Scientist: The target is the probable GTP-binding protein EngB from a Myxococcales bacterium: MSPKSRSTESLVKHATFIKSAVWPKAYPEPESYPEIAVAGRSNVGKSSLINKLTGRKQLARVSNTPGRTQLLNFFLINERFTLCDLPGFGYAKVPLSIKKQWGQMLELYLTRREPLRALLILMDIRRTPGEWERNLVTLGSAYGWGIIPIVTKADKLSRSQQKPAIQKIAKTIGLNAKQVIPCSSLNGNGMIDVWRAIQAYVDTPFVPLGDLESEAFTQDHSES

The starting nanobody is: QVQLVESGGGLVQPGGSLRLSCAASGFISNIKLIGWYRQAPGKQRELVARFQNDGRTYYADSVKGRFTISGDNAKNTVYLQMNSLKPEDTAVYYCNALKLTIPGTLTVTLYWGQGTQVTVSS

Predicted structure:
Amino acid sequence: MSPKSRSTESLVKHATFIKSAVWPKAYPEPESYPEIAVAGRSNVGKSSLINKLTGRKQLARVSNTPGRTQLLNFFLINERFTLCDLPGFGYAKVPLSIKKQWGQMLELYLTRREPLRALLILMDIRRTPGEWERNLVTLGSAYGWGIIPIVTKADKLSRSQQKPAIQKIAKTIGLNAKQVIPCSSLNGNGMIDVWRAIQAYVDTPFVPLGDLESEAFTQDHSES
Amino acid sequence: QVQLVESGGGLVQPGGSLRLSCAASGFISNIKLIGWYRQAPGKQRELVARFQNDGRTYYADSVKGRFTISGDNAKNTVYLQMNSLKPEDTAVYYCNALKLTIPGTLTVTLYWGQGTQVTVSS
């Protein structure tokens, strides 16, 4: 009984599906639970990361169920924080109406979800991130929620190849390379670091983004 | 594009008041955040106060209770009423806006004004 490194699977004692949602009225009630969201382009390995992090294949299956791949999917972890699995972005063969729905859904979630503490941004270590990832970083800085940049599939590169790839990715999205967490769902490397980054935000007392001031300025008070 | 023009800065004694204005023009639809940052010499720019698109306001702890953000939709103008000013409030104050557009993707654009100097000294 000598674990070389603790598996995040042993740290996730409970993980249950709460619900799916598209629009703010359907979000889980803003409870005292802090919330962490997960974002990434399609095929970045988001489902595999969630499975490896939690040890719960059923969580990824919920998000990959036909009819749910384009929804926000909310999970309660350890009765302590909510994990929100955002729909993948960048499907090459998706109708324009679906792309618009993704954008609107993500805009409303990222700009209105009070318990959101941080966003995991998953990027394939072998690919250059684009405007989408830069936009998420900018939005997080502006709204005050955290950014946890993760490069997935790190096992596809040698250790000597990983550092320059991470440096390029970090420069492209405007973040420090030391902030970027390399990980592999194949061998589990980096999952403890991902968990620790999540817990740092979960353990910080929740502070609302602001007080309601509806009478002073009404521009852009849209609920849509 | 969006243009932001600040006015109302100046020199004031400690305990005094100033009102900053930020007039927005151009394609101002879809602005989701608008507010004020400040930067003192040798310091990083910091958020002071802002409106959010859901009606919420934010104030930095250092100005809470002394500064009030407000707006006039007819003039597309946001104001920062600064009362009980302290020497520590001396800075260049910048209006900032965040615009989101979704023409098939999520696009985030930041706009900054030129800044207006506020100096609090006796």
């Amino acid at each position: 009984m000598s674990p070389k490194s603790r598996s995040t699977e042993s740290l996730v004692k409970h993980a249950t599906f709460i619900k799916s949602a598209v629009w703010p009225k359907a979000y889980p009630e803003p409870e005292s639970y802090p919330e962490i969201a997960v974002a990434g382009r399609s095929n970045v390995g988001k489902s595999s990361l969630i499975n490896k992090l939690t040890g719960r294949k059923q969580l990824a299956r919920v998000s990959n169920t036909p009819g749910r791949t384009q929804l926000l999917n909310f999970f309660l972890i350890n009765e302590r924080f909510t994990l929100c699995d955002l729909p993948g972005f960048g499907y090459a063969k998706v109708p324009l109406s679906i792309k618009k729905q993704w954008g609107q859904m993500l805009e409303l979630y990222l700009t209105r979800r009070e318990p959101l503490r941080a966003l995991l941004i998953l990027m394939d270590i072998r690919r250059t991130p684009g405007e989408w990832e830069r936009n998420l970083v900018t939005l997080g800085s502006a709204y005050g929620w955290g950014i946890i940049p993760i490069v997935t599939k790190a096992d596809k590169l040698s250790r000597s190849q990983q550092k320059p790839a991470i440096q390029k990715i970090a420069k492209t999205i405007g973040l420090n390379a030391k902030q970027v967490i390399p990980c592999s769902s194949l061998n589990g490397n980096g999952m403890i670091d991902v968990w620790r980054a999540i817990q740092a935000y979960v353990d910080t007392p929740f502070v609302p983004l602001g007080d309601l001031e509806s009478e002073a300025f009404t521009q852009d008070h849209s609920e849509s | 594009q969006v243009q932001l023009v600040e006015s109302g800065g100046g020199l004031v004694q400690p305990g005094g008041s100033l009102r900053l204005s930020c007039a927005a023009s151009g394609f101002i639809s879809n602005i989701k955040l608008i507010g004020w940052y400040r930067q003192a010499p040798g310091k990083q720019r910091e958020l002071v106060a802002r409106f959010q698109n859901d009606g919420r306001t934010y104030y930095a702890d250092s100005v809470k209770g002394r500064f009030t953000i407000s707006g006039d939709n007819a003039k597309n103008t946001v104001y920062l009423q600064m009362n009980s000013l302290k020497p520590e409030d001396t800075a260049v104050y910048y209006c900032n806006a965040l615009k989101l557009t979704i023409p098939g993707t999520l696009t985030v654009t930041l706009y900054w004004g030129q800044g207006t100097q506020v100096t609090v000294s006796s």

Colleague: All structures and binding outcomes here are computer predictions, not measurements.

Scientist: What happens in the first trial, with binder swaps Q52R/P103F/L106V?

Colleague: This design is expected to be a stronger binder. In CDR2, Q52 only grazes the target, whereas arginine hydrogen-bonds to the backbone of target T111 and rests against Y143. In CDR3, P103 has no lasting partner, but phenylalanine lies against target L96, K99 and K100, where lysine's long carbon chain can suit a ring. V106 leaves target E107 and adds packing with F89, N135 and L136. The credit can't be divided, and all three swaps carry forward.

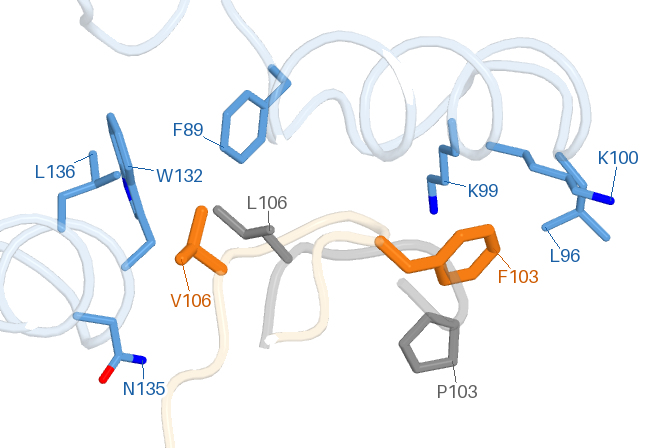
L106V and P103F, with old side chains gray, new ones orange and target residues, including L96, K100 and W132, blue. The close-ups each come from a single predicted structure, whose polar contacts are dashed; some don't hold up in repeat predictions, and the text doesn't count them.

Scientist: How about I28T/L33I in CDR1?

Colleague: Expect a much weaker binder than the best design so far. Position 28 has no steady contact either way. L33 sits against target A142 and Y143, and isoleucine loses both, perhaps because it branches nearer the backbone. The binder also shifts, breaking its R56 salt bridge to target E114.

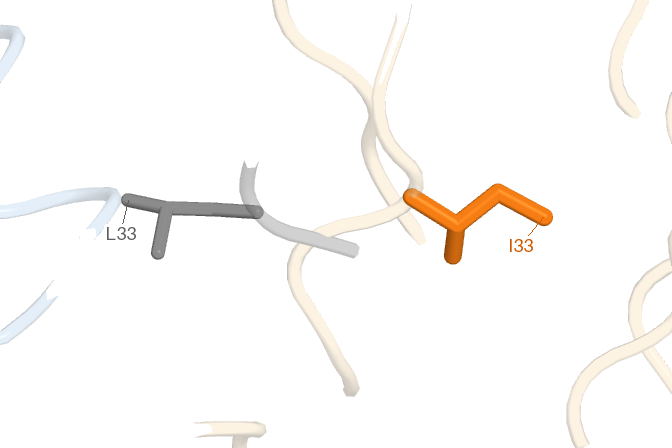
L33I, with the old binder laid onto the new pose.

Scientist: And L100Y/I102L in CDR3?

Colleague: That is also expected to be a far weaker binder. Binder L100 touches target L139, while I102 fits against a target helix at G103, L106 and E107. A bulkier ring or altered branching may fit poorly, but the variant has no reliable placement to confirm this.

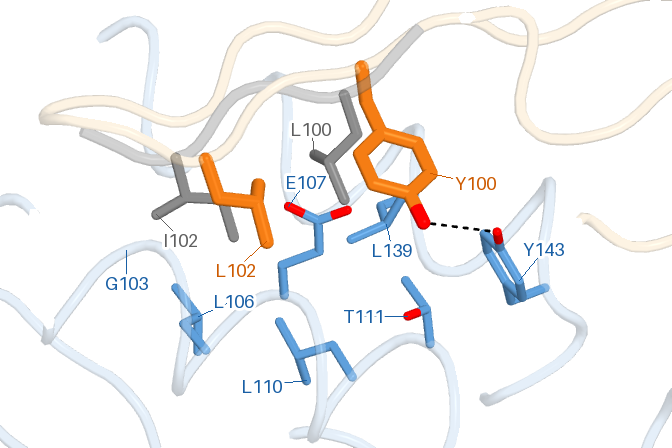
L100Y and I102L with target G103, L106, E107 and L139.

Scientist: What does L33M/L110T do?

Colleague: The prediction is a much weaker binder, with no trustworthy bound structure. L110 in CDR3 only brushes target T138, so replacing the leucine against target A142 and Y143 with flexible methionine seems the likelier cause, though neither swap is isolated.

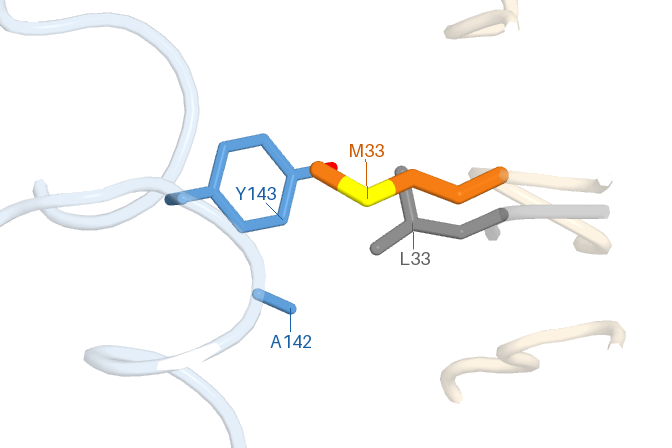
L33M with target A142 and Y143.

Scientist: What about R56K/T57K/G104V?

Colleague: It is expected to be a weaker binder. In CDR2, K56 keeps the salt bridge to target E114 but packs less widely. K57 touches target L212 and loses the backbone-to-backbone hydrogen bond with D211, possibly because threonine better supports an extended backbone. In CDR3, V104 makes little contact, much like the glycine.

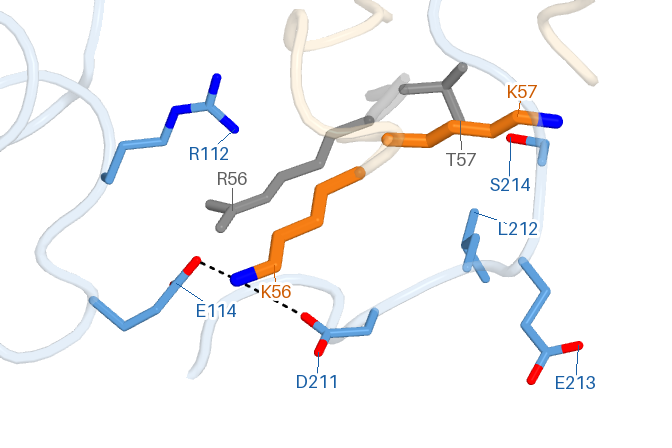
R56K and T57K with target E114, D211 and L212.

Scientist: How does R52D/F103W fare?

Colleague: A far weaker binder is expected. The short, acidic aspartate loses arginine's contacts with target T111 and Y143. Tryptophan merely skims target K100, where phenylalanine also covers L96 and K99. The binder moves, and a new salt bridge from its D54 to target R112 apparently can't compensate.

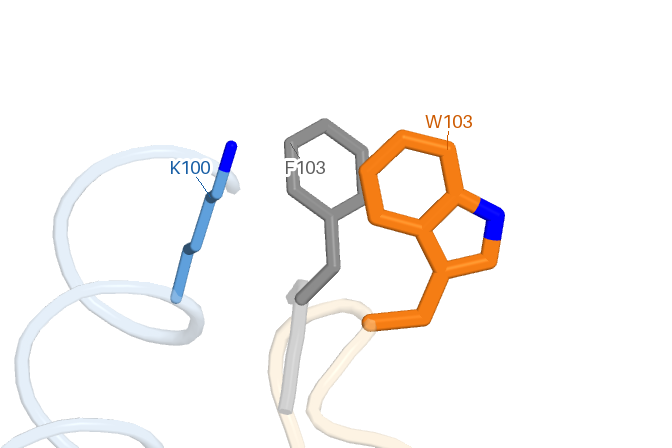
F103W with target K100, the old binder laid onto the new pose.

Scientist: And Y58R/F103Y?

Colleague: Again, expect a much weaker binder. Y58 in CDR2 leans on target L209, while arginine only grazes target Y143 and G144. The neighboring backbone bond from binder T57 to target D211 disappears too. Y103 keeps only target K100, so its polar hydroxyl may suit that patch poorly.

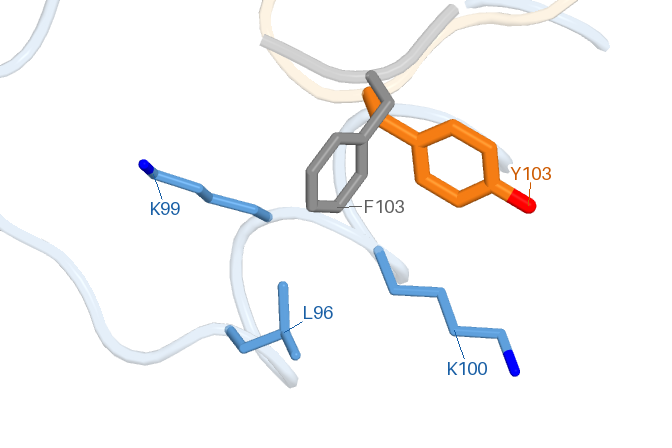
F103Y with target L96, K99 and K100.

Scientist: What comes of Y58W/G104I?

Colleague: This pair is expected to make a far weaker binder. Both new side chains find partners: W58 trades target L209 for S214 and F217, and I104 reaches target L96 and K99. But the pose changes, costing binder K32 its packing on target E107, and R56 its packing on target D211 and L212. The added bulk may displace existing contacts.

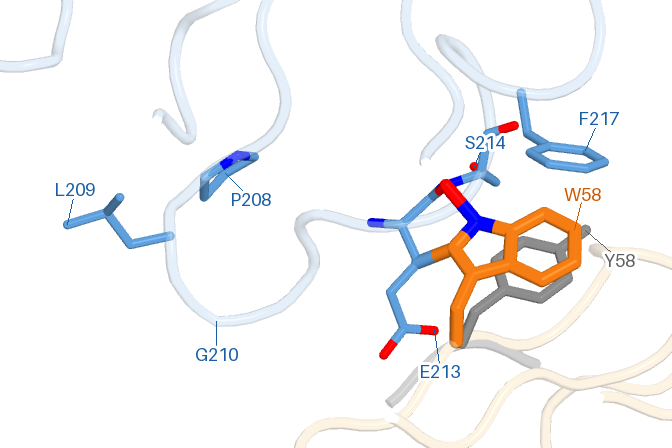
Y58W with target L209, S214 and F217.

Scientist: How about R50P/I102L?

Colleague: It is predicted to be a much weaker binder, and its placement is uncertain. R50 in CDR2 hydrogen-bonds to the backbone of target A142, whereas proline has no donor and may distort the strand. I102L has now appeared in two unfavorable pairs, but never alone.

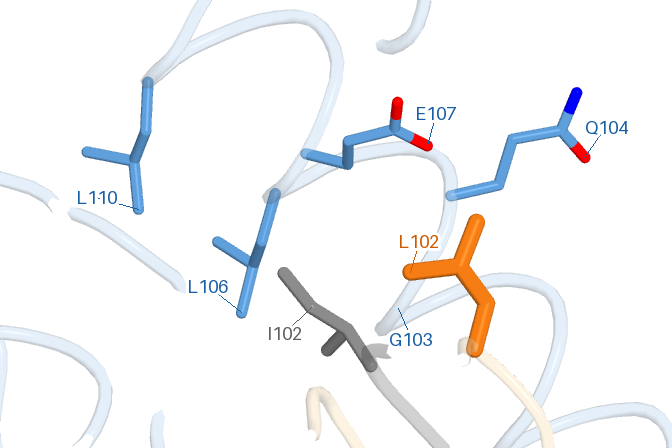
I102L with target G103, L106 and E107.

Scientist: What about L98V/G104S/V108E, all in CDR3?

Colleague: Expect a far weaker binder, with no dependable pose. Binder L98 and V108 both touch target L139, and V108 also meets N135 and T138. Shortening one and charging the other plausibly spoils this hydrophobic contact. The serine's role is unclear.

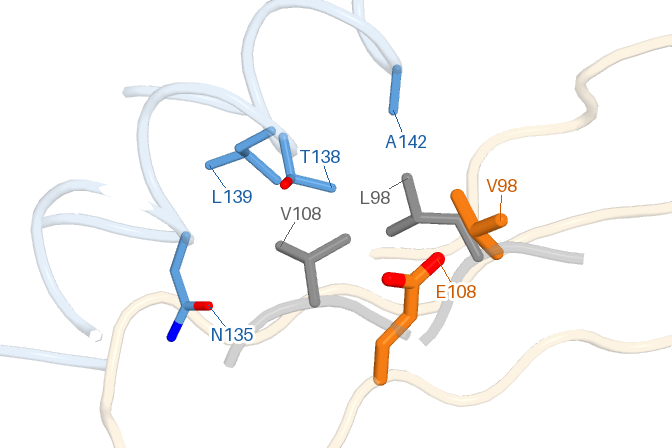
L98V and V108E with target N135, T138 and L139.

Scientist: And N53D/R56K in CDR2?

Colleague: This one is expected to be a stronger binder than the best design so far. N53 has no steady partner, but aspartate forms a salt bridge with target R112 as the pose shifts. K56 gives up arginine's packing on target E114, D211 and L212 yet retains the E114 salt bridge. The added charge pair is a plausible explanation, although the swaps aren't separated. Both carry forward.

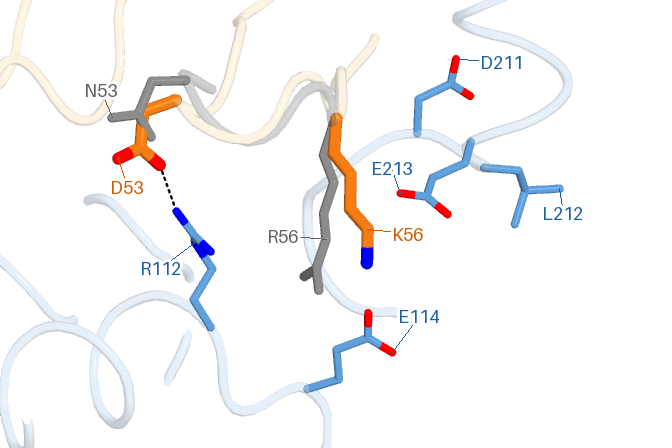
N53D and R56K with target R112, E114 and D211.

Scientist: What does K32R/L33N do in CDR1?

Colleague: The expectation is a much weaker binder that can't be placed reliably. K32 packs and pairs its charge with target E107. Arginine keeps that charge in a different shape, while asparagine puts a polar amide where leucine meets target A142 and Y143. Either could hurt, though every trial changing L33 has fared badly.

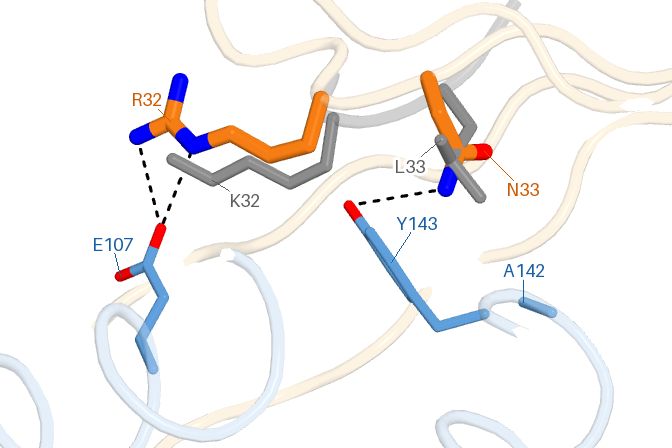
K32R and L33N with target E107, A142 and Y143.

Scientist: How does L100P/I102P/T105V turn out?

Colleague: A far weaker binder is predicted, without a credible pose. The prolines replace side chains that touch target L139 and the helix around G103, and they may also bend CDR3 out of shape. T105 only skims target W102 and W132, so its contacts explain little.

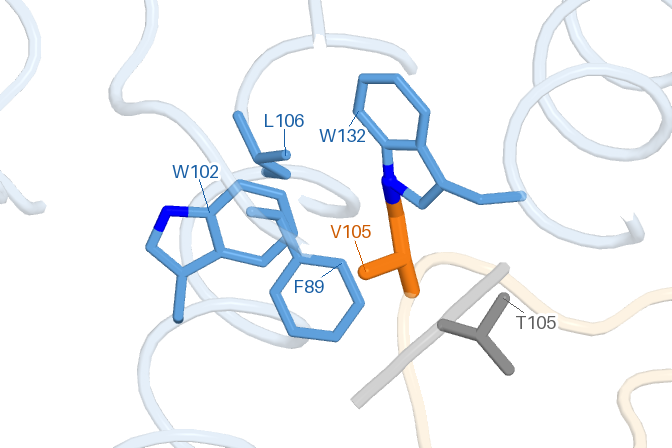
T105V with target F89, W102, L106 and W132.

Scientist: And F103V/T107L in CDR3?

Colleague: That design is expected to be a much weaker binder. Valine loses the ring's contacts with target K99 and K100, probably for lack of reach. T107 hardly meets target N135, while leucine finds E131. However, the binder shifts, its L100 leaves target L139, and its K32 approaches the like charge of target R112.

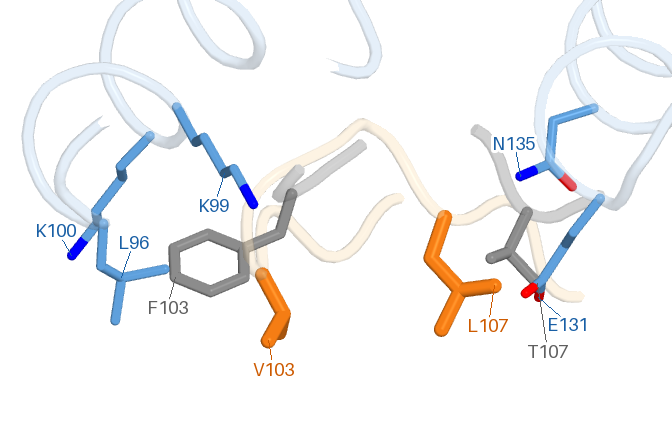
F103V and T107L with target K99, K100, E131 and N135.

Scientist: What about I28T/V106I?

Colleague: Predicted binding is about the same, so neither swap is kept. Position 28 still lacks a partner. Despite a shifted pose, I106 preserves the backbone hydrogen bond to target N135 and the packing on W132 and L136, and it also touches F89. Tolerance of I28T here suggests that L33I caused the earlier loss.

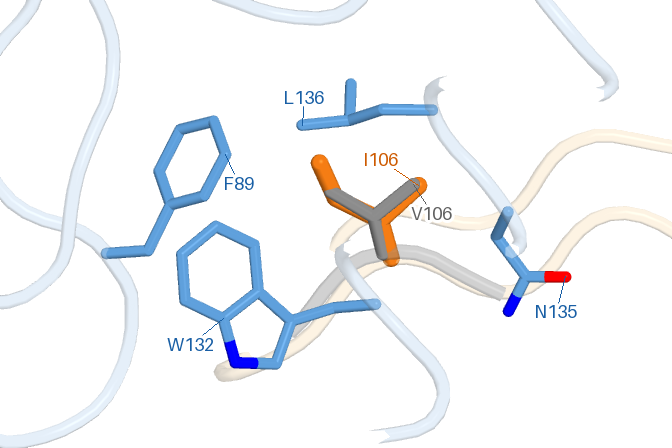
V106I with target F89, W132, N135 and L136.

Scientist: Which design is best overall?

Colleague: The one carrying Q52R/N53D/R56K/P103F/L106V, expected to be a stronger binder than the starting nanobody: QVQLVESGGGLVQPGGSLRLSCAASGFISNIKLIGWYRQAPGKQRELVARFRDDGKTYYADSVKGRFTISGDNAKNTVYLQMNSLKPEDTAVYYCNALKLTIFGTVTVTLYWGQGTQVTVSS

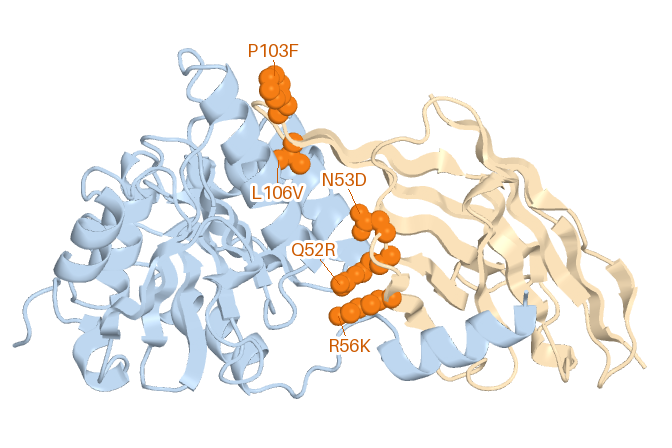
The whole final complex, with the target pale blue, the binder pale orange and side chains that differ from the start as orange spheres.

Scientist: So what does this target want from a binder?

Colleague: The predictions favor a hydrophobic CDR3 against the target's helices. That means leucines at 98 and 100 on target L139, isoleucine at 102 beside target G103, phenylalanine at 103 along target K99 and K100, valine or isoleucine at 106 by target W132, and valine at 108. In CDR1, they favor leucine at 33 against target A142 and Y143.

They also favor matched charges, with binder K32, D53, D54 and K56 facing target E107, R112 and E114. Binder R50 and T57 supply hydrogen bonds to the target's backbone, while R52 and Y58 rest on target Y143 and L209.

Since the swaps come in groups, the cautions are inferences: avoid replacing binder L33 or F103, putting proline or charge into the hydrophobic contacts, and adding bulk at binder positions 58 and 104 together.